The target was the archaeal V-type ATP synthase subunit F.

Target sequence: MRVVALGGSSFVAGFRLAGAAGYVVSTPREAFQKIRELQQQPDIGLIIVSEDLSREFRGELNEIRAKKPIPLIYELPPPSAQARRIDYRAILREVLGV

Starting minibinder: MSKKDDDDDLDEDDKRKKRLKKRLKAQLKVLEDVLDDFEKNEDKVEDVGDDTSFPFFKRFLNFLKDMKKAQYDILKEIEDDEDDNDD

Folding the sequences together gives this model.
Amino acid sequence: MRVVALGGSSFVAGFRLAGAAGYVVSTPREAFQKIRELQQQPDIGLIIVSEDLSREFRGELNEIRAKKPIPLIYELPPPSAQARRIDYRAILREVLGV
Amino acid sequence: MSKKDDDDDLDEDDKRKKRLKKRLKAQLKVLEDVLDDFEKNEDKVEDVGDDTSFPFFKRFLNFLKDMKKAQYDILKEIEDDEDDNDD
């Protein structure tokens, strides 16, 4: 099962170093279009998208999540952002489509 | 009308719980596989990564561990509700 990262070059570089595939995307539109393409590939289990991009299409992501449990689509703050308190329950409701 | 739906609601509620359990189990399997793969690479990322890459990788690992725990806890809640309802 493969992992794919979408975001700016520093976001993607960190995941590539860990053995994931990565696509550098600059705009929310590019990111969402790539997600639509990737979700149709059967060997992808997890898509990680930089949160600064995905916040612009979170509603559309939730529609995708409701239809298909795999791939998982997680939003992650980029390396330049400090981790803040994370409401894992709220994230899970979005991921599970509830 | 709505009272006649009680038996259908129980059947539909069971169907929704089964679908949610199936989704959670599939997603947990992915999380387990991903964590196993990325944890094997942790020392390499520490050795090769720059000042940004390793802290970011650690943040991601911790995020995945927290998501796995939260999803497992939800699955347990669903399974416990089923056992209580059978009693």
């Amino acid at each position: 099962m493969r992992v794919v990262a979408l975001g700016g070059s520093s976001f993607v570089a960190g995941f590539r170093l860990a053995g994931a595939a990565g696509y550098v995307v600059s705009t929310p539109r590019e990111a969402f279009q790539k997600i639509r393409e990737l979700q149709q590939q059967p060997d992808i289990g997890l898509i990680i998208v930089s949160e600064d991009l995905s916040r612009e299409f979170r509603g559309e992501l939730n529609e995708i999540r409701a239809k298909k449990p795999i791939p998982l689509i997680y939003e992650l703050p980029p390396p330049s952002a400090q981790a803040r308190r994370i409401d894992y329950r709220a994230i899970l409701r979005e991921v599970l489509g509830v | 009308m709505s009272k006649k739906d009680d038996d259908d609601d129980l059947d539909e509620d069971d169907k929704r719980k089964k679908r949610l359990k199936k989704r959670l189990k599939a997603q947990l399997k992915v999380l387990e596989d991903v964590l196993d793969d990325f944890e094997k690479n942790e020392d390499k990322v520490e050795d090769v990564g720059d000042d940004t890459s390793f802290p970011f990788f650690k943040r991601f690992l911790n995020f995945l561990k927290d998501m796995k725990k939260a999803q497992y806890d939800i699955l347990k809640e669903i399974e416990d509700d089923e056992d209580d309802n059978d009693d």

All structures and effects on binding are a prediction model's estimates, presumably reasonable but never measured.

## Mutant 1

D33E and F38Y altered the binder's first helix, where Asp33 had no stable partner and Phe38 lay against target Val3, Ala18 and Ala20. The pair was expected to enhance affinity and was carried forward.

Tyr38 kept the same partners, Glu33 grazed target Met1, and binder Phe60 and Leu64 gained contact with target Leu46. Closer packing there may have helped, although neither change was tested alone.

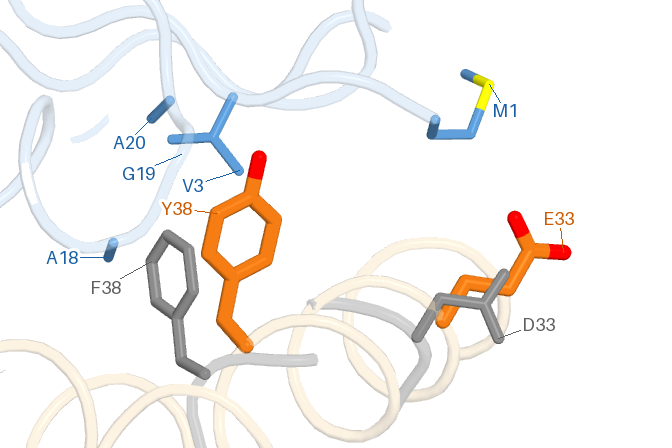
F38Y and D33E near target Met1, Val3, Ala18 and Ala20, with old side chains gray, new ones orange and target residues blue. The close-ups each come from a single predicted structure, whose polar contacts are dashed; the text goes by what most predictions agree on, which may be fewer bonds.

## Mutant 2

This mutant combined E33S, V45Q, G49L and R59P. In the binder, Glu33 had grazed target Met1, Val45 had covered target Leu17 and Ala18, Gly49 had brushed Leu17, and Arg59 had hydrogen-bonded to the backbone of target Pro77 and Pro78. The result was a large predicted loss.

Leu49 reached target Leu17 and Ala18, but Gln45 largely withdrew and Pro59 lost both hydrogen bonds. Proline may also have distorted the second helix.

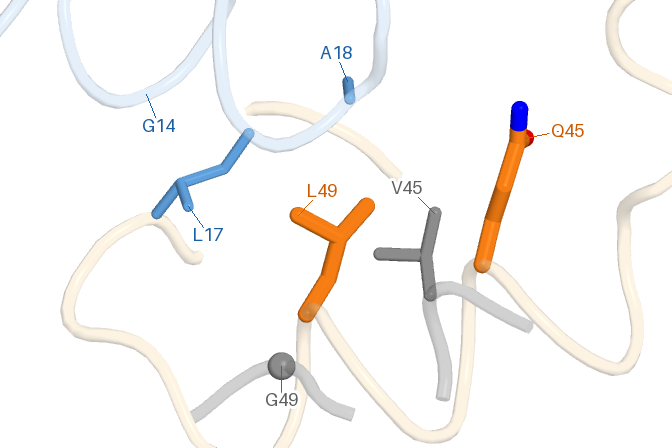
V45Q and G49L near target Gly14, Leu17 and Ala18, with the old binder laid onto the new pose.

## Mutant 3

V34A, D66G and A70V replaced a valine resting on target Val3 and Leu46, an aspartate hydrogen-bonded to target Tyr88, and an alanine just reaching target Leu92. The modelled interface improved, making this the best design so far.

Ala34 and Gly66 made only faint contacts, whereas Val70 settled against target Tyr88, Arg89 and Leu92. Its larger nonpolar surface, with new packing by binder Arg19, Arg23 and Leu24, plausibly outweighed the lost contacts.

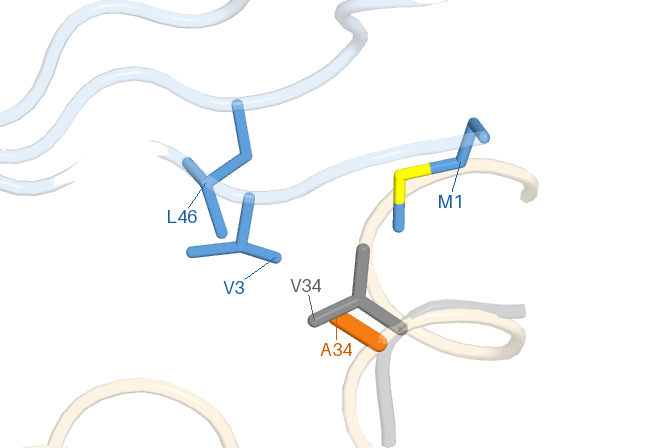
V34A near target Met1, Val3 and Leu46.

## Mutant 4

The changes were L20T, S53D, F57L and N62P. Binder Leu20 had rested on target Leu96 and Phe57 on target Phe15 and Ala18, while Ser53 and Asn62 had skimmed the target near Gly14 and Tyr88, respectively. The mutant was far inferior by the score.

Thr20 retained little contact and Leu57 none that was stable. Two weakened hydrophobic patches and a proline within the second helix were all possible causes.

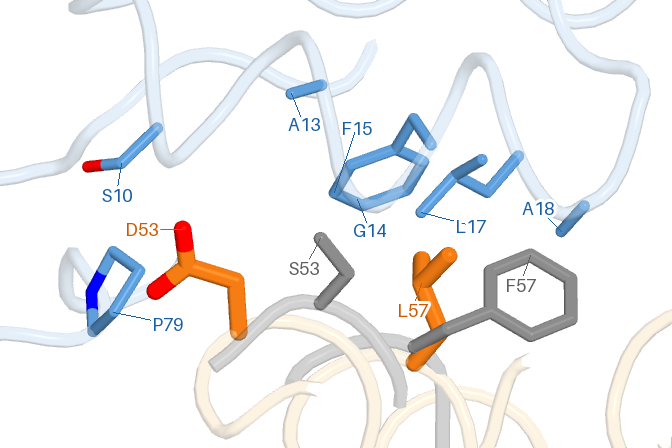
F57L and S53D near target Ala13, Gly14, Phe15, Leu17 and Ala18.

## Mutant 5

R23Q was paired with I74V. Binder Arg23 had hydrogen-bonded to the backbone of target Arg65, Ala66 and Leu96 and lain against Pro69, Leu96 and Val98. Binder Ile74 had touched target Arg89 and Leu92. The predicted effect was negative.

Gln23 kept only target Pro69, and Val74 only Leu92. Glutamine probably lacked the reach and multiple donors with which arginine bridged separate stretches of backbone.

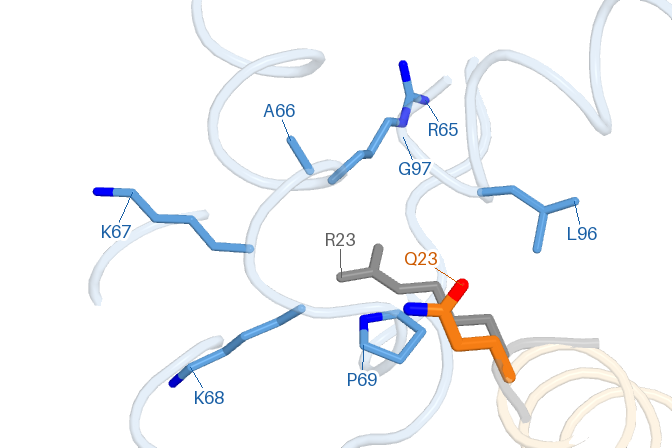
R23Q near target Arg65, Ala66, Pro69 and Leu96.

## Mutant 6

R23G, V45M, F57L and G66P were made together. Besides Arg23 and its backbone bonds, they replaced Val45 (on target Leu17 and Ala18), Phe57 (on target Phe15 and Ala18) and Gly66 (just touching target Tyr88). The modelled interface deteriorated sharply.

Met45 preserved its contacts and Pro66 met target Tyr88, but Gly23 lost every hydrogen bond and Leu57 lost target Phe15. The new glycine and proline may also have weakened both helices.

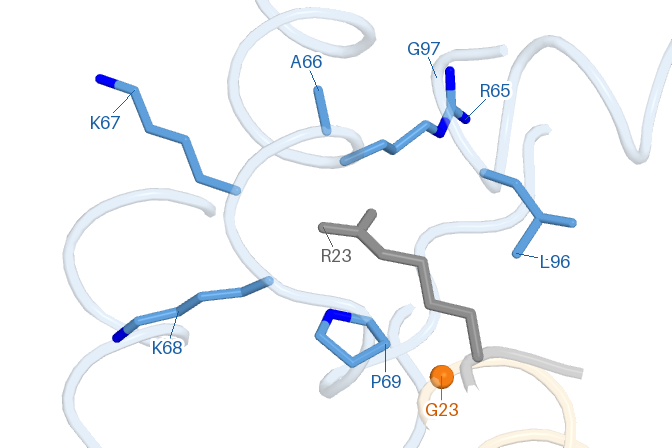
R23G near target Arg65, Ala66, Pro69 and Leu96.

## Mutant 7

Here R23Q accompanied V30L and V48D. Binder Arg23 had bridged the target backbone, Val30 had contacted target Met1, Gly45, Ile70 and Leu72, and Val48 had contacted target Leu17. The combination was expected to reduce affinity.

Leu30 and Asp48 kept the same partners, while Gln23 again held only target Pro69. The missing arginine bonds were a likely cause, though a charge beside target Leu17 could have contributed.

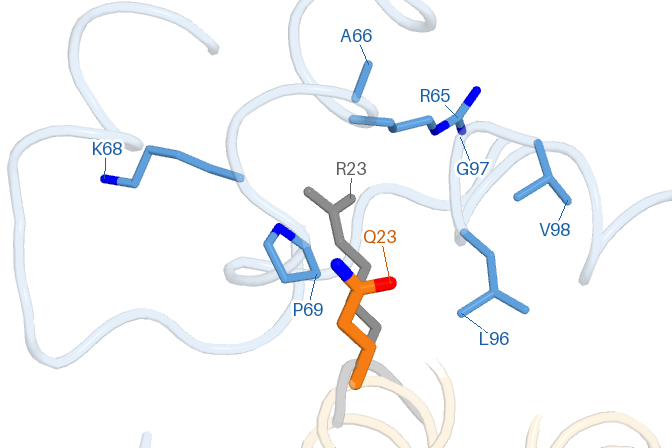
R23Q beside target Arg65, Ala66, Pro69, Leu96 and Val98.

## Mutant 8

This mutant carried R23P, R59P, F60A and Q71T. Both arginines had bonded to the target backbone, Phe60 had sat among target Phe15, Leu46, Ile48 and Leu76, and Gln71 had touched target Leu92. The predicted effect was strongly negative.

The prolines made only packing contacts, Ala60 reached only target Phe15, and Thr71 hardly met Leu92. Lost hydrogen bonds, strained helices and an underfilled hydrophobic pocket probably acted together.

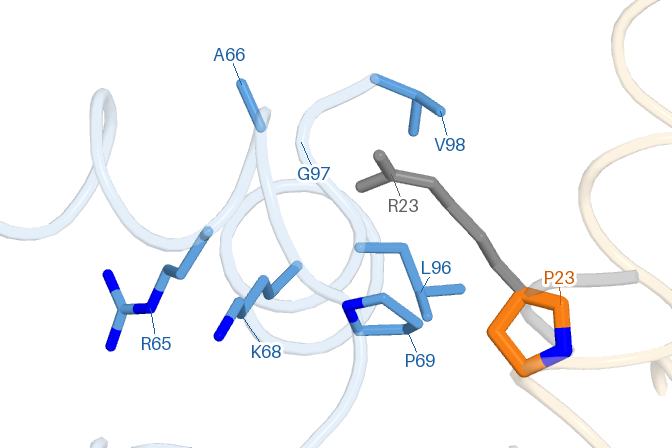
R23P near target Arg65, Ala66, Pro69 and Leu96.

## Mutant 9

R23H, A26N, V45A and Q71H replaced the backbone-binding arginine, an alanine on target Ile70, a valine on target Leu17 and Ala18, and a glutamine on target Leu92. A large predicted loss followed.

Asn26 and His71 retained their partners, but His23 kept only target Pro69 and Ala45 lost stable contact. Both were presumably too short for their sites.

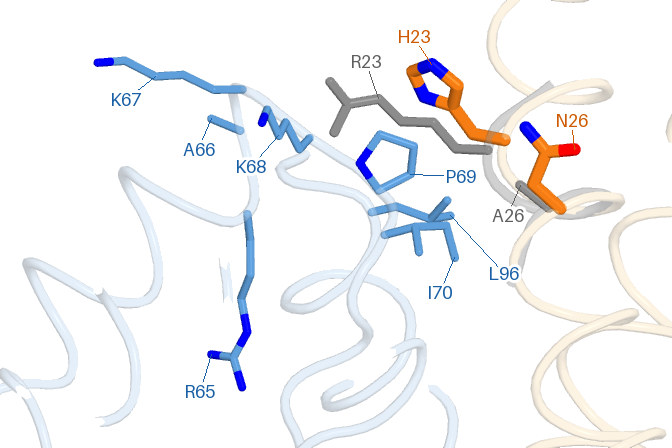
R23H and A26N near target Arg65, Ala66, Pro69 and Ile70.

## Mutant 10

L24M and L64W exchanged two binder leucines, the first against target Leu92 and Leu96 and the second against target Leu46 and Tyr74. Affinity was expected to fall markedly.

Met24 lost target Leu92, and Trp64 lost Tyr74 despite its greater size. The indole may have been too bulky for the space between the binder's helices and the target's strands.

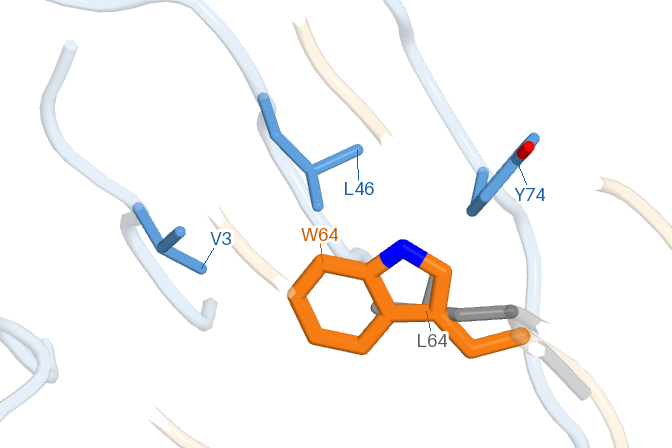
L64W near target Val3, Leu46 and Tyr74.

## Mutant 11

V48Y and T52Y placed tyrosines where valine had touched target Leu17 and threonine had touched target Pro79. The mutant was about equal by the score and was not retained.

Tyr48 only brushed target Leu17, and Tyr52 found no stable partner. The original contacts therefore appeared to be peripheral.

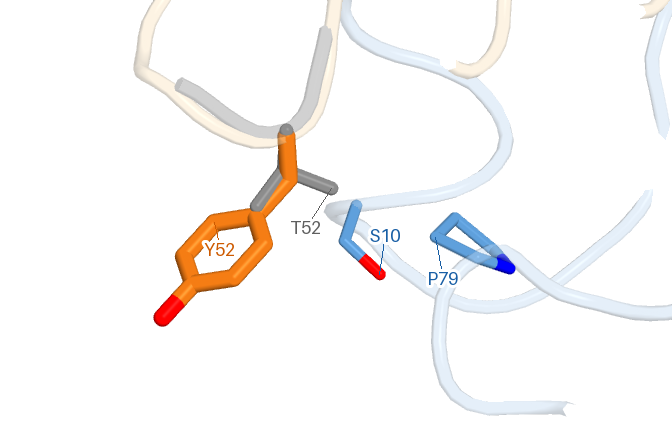
T52Y near target Ser10 and Pro79.

## Mutant 12

F57Q, G66K and M67F altered the second helix. Binder Phe57 had covered target Phe15 and Ala18, Gly66 had grazed target Tyr88, and Met67 had nestled among target Tyr74, Tyr88, Ile91 and Leu92. The modelled interface deteriorated greatly.

Gln57 gave up target Phe15 but bonded to the backbone of Gly14, Lys66 lay on target Tyr88, and Phe67 added target Val95. These extra contacts may have failed to offset a missing ring at position 57 or a rigid one at 67.

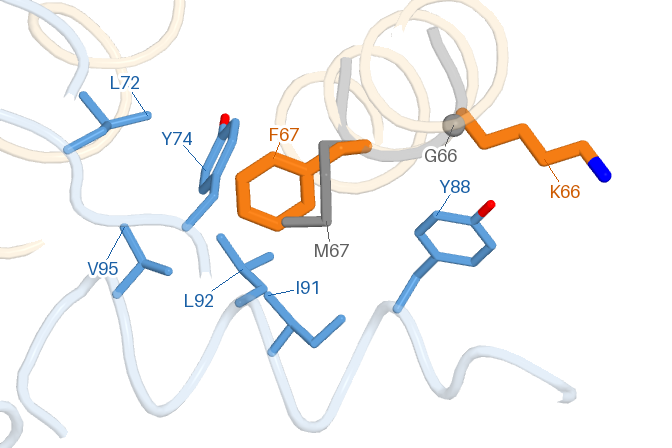
M67F and G66K near target Tyr74, Tyr88, Ile91, Leu92 and Val95.

## Mutant 13

R23M was combined with A34L and V48I. Binder Arg23 had both bonded to and lain against the target, Ala34 had skimmed target Met1, Val3 and Leu46, and Val48 had touched target Leu17. This was a predicted loss.

Leu34 made fuller contact and Ile48 kept its partner. Met23 still lay on target Pro69 and Leu96 without hydrogen bonds, suggesting that arginine's polar tip mattered as well as its length.

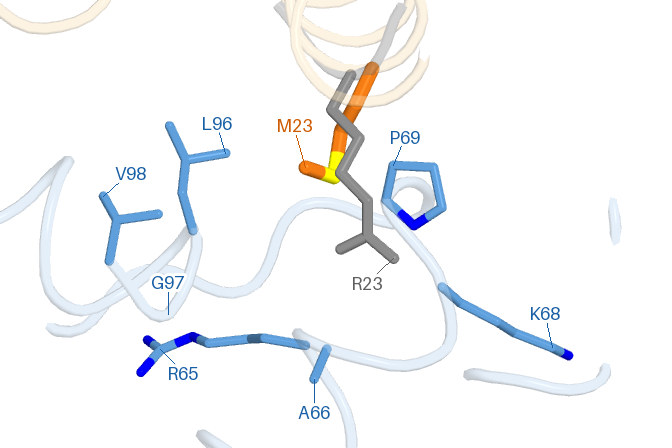
R23M near target Arg65, Ala66, Pro69 and Leu96.

## Mutant 14

The changes were Q27H, Y38E, N41K and N62K. Binder Gln27 had bonded to the backbone of target Pro69 and Val95 and touched Leu72. Tyr38 had covered target Val3, Ala18 and Ala20, Asn41 had bonded to the backbone of Ala18, and Asn62 had grazed target Tyr88. The predicted effect was neutral, and the best design so far stood.

His27 kept the bond to target Pro69, Lys41 kept the one to Ala18, and Glu38 and Lys62 made little contact. The ring at position 38 seemed dispensable, unless other changes compensated.

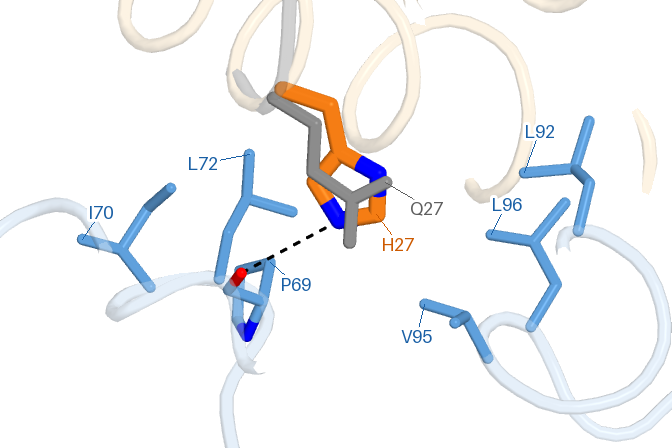
Q27H near target Pro69, Leu72 and Val95.

## Mutant 15

Q27H was joined by S53V and G66N. Binder Gln27 had linked target Pro69 and Val95, Ser53 had skimmed target Ala13, Gly14 and Leu17, and Gly66 had brushed target Tyr88. The modelled interface was essentially no better or worse, and the changes were dropped.

His27 again kept target Pro69 and lost Val95. New packing by Val53 on target Ala13 and Asn66 on target Tyr88 may have balanced that loss.

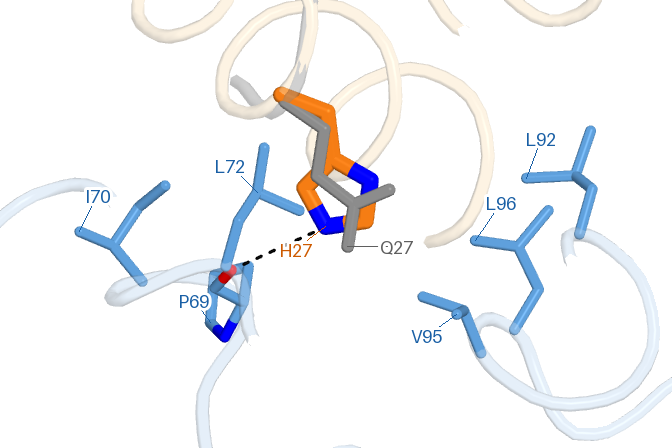
Q27H beside target Pro69, Leu72, Val95 and Leu96.

## Mutant 16

R23A, Q27E, F56L and F60Y replaced two donors to the target backbone and two phenylalanines. Binder Phe56 had touched target Phe11, Phe15 and Pro79, and Phe60 had touched target Phe15, Leu46, Ile48 and Leu76. By the score, the mutant was greatly inferior.

Neither Ala23 nor Glu27 formed hydrogen bonds, as expected for side chains lacking donors. Leu56 kept only target Pro79, while Tyr60 left target Leu46 and Ile48 and bonded to the backbone of Pro77. Both the polar and aromatic anchors had probably weakened.

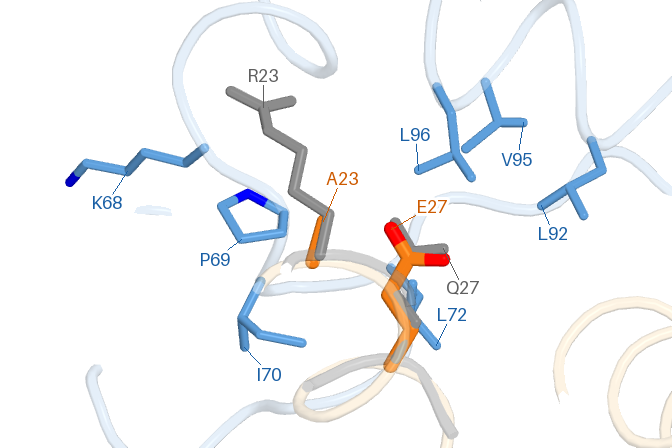
Q27E and R23A near target Pro69, Leu72, Val95 and Leu96.

## Mutant 17

This mutant combined L24I, Q27H, N41K and E46K. Binder Leu24 had contacted target Leu92 and Leu96, Gln27 had bonded to target Pro69 and Val95, Asn41 had bonded to target Ala18, and Glu46 had no stable partner. The outcome was a predicted gain, and it became the best design so far.

His27 kept the bond to target Pro69 and now reached Leu96, the only partner left to Ile24. Lys41 touched target Ala18 without bonding, and Lys46 made no stable contact. Since Q27H and N41K had appeared in a neutral mutant, L24I or E46K may have mattered, but the contacts gave no clear explanation.

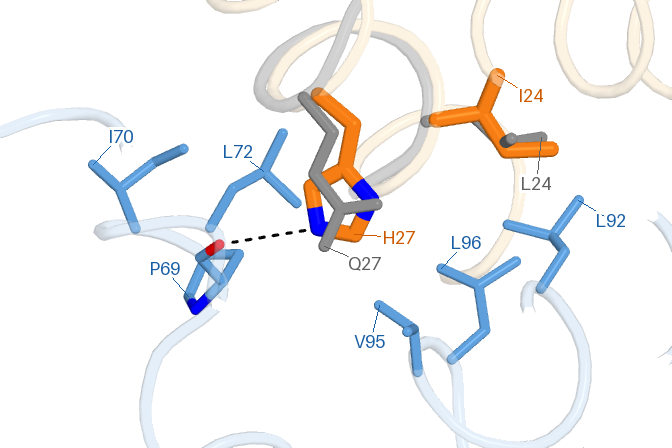
Q27H and L24I near target Pro69, Leu72, Leu92 and Leu96.

## Mutant 18

L31F, F56L and M67F replaced a leucine on target Leu72 and Tyr74, a phenylalanine on target Phe11, Phe15, Leu76 and Pro79, and the methionine between target Tyr74 and Leu92. They were expected to reduce affinity substantially and were discarded.

Phe31 traded target Leu72 for Leu46, Leu56 lost target Phe15, and Phe67 kept the same partners. Crowding by two new rings around target Tyr74 may have displaced the first helix, where Leu20 and Arg23 lost contacts.

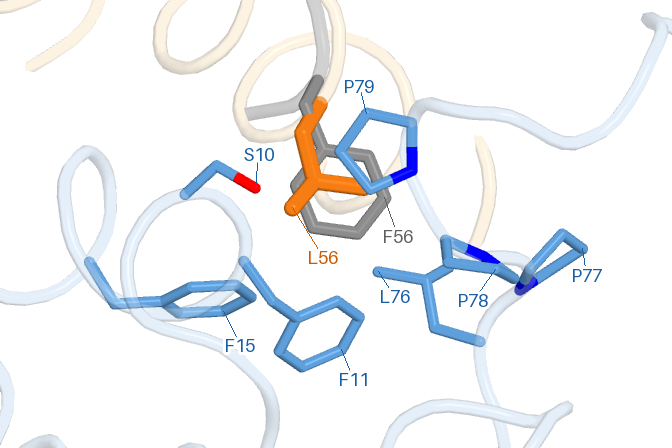
F56L near target Phe11, Phe15, Leu76 and Pro79.

## Final design

Mutant 17 was the best overall, far superior to the start by the score and with a confidently predicted interface. It carried L24I, Q27H, D33E, V34A, F38Y, N41K, E46K, D66G and A70V.

Final sequence: MSKKDDDDDLDEDDKRKKRLKKRIKAHLKVLEEALDDYEKKEDKVKDVGDDTSFPFFKRFLNFLKGMKKVQYDILKEIEDDEDDNDD

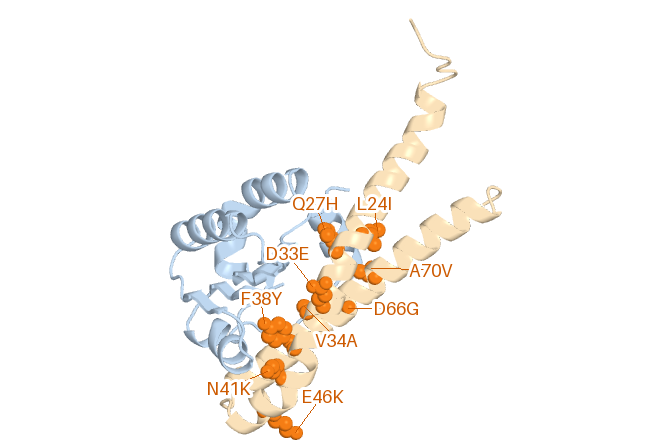
The final complex, with the target pale blue, the binder pale orange and side chains differing from the start as orange spheres.

The predictions favored two intact helices presenting a closely fitted hydrophobic face, although no change was tested alone. In the binder, they favored phenylalanines at 56, 57 and 60 around target Phe15, leucines at 31 and 64 and a flexible methionine at 67 around target Tyr74, and valine at 70 beside target Tyr88. Aliphatic side chains at 20 and 24 suited target Leu96, and one at 45 suited target Leu17 and Ala18.

The favored polar anchors were donors to the target backbone: arginine at 23 for target Arg65 and Ala66, histidine or glutamine at 27 for target Pro69, and arginine at 59 for target Pro77 and Pro78. Binder positions 38, 41 and 52 appeared more tolerant. The predictions argued against replacing Arg23, placing proline within a helix, shrinking the three phenylalanines, or adding bulky rings at 31, 64 or 67.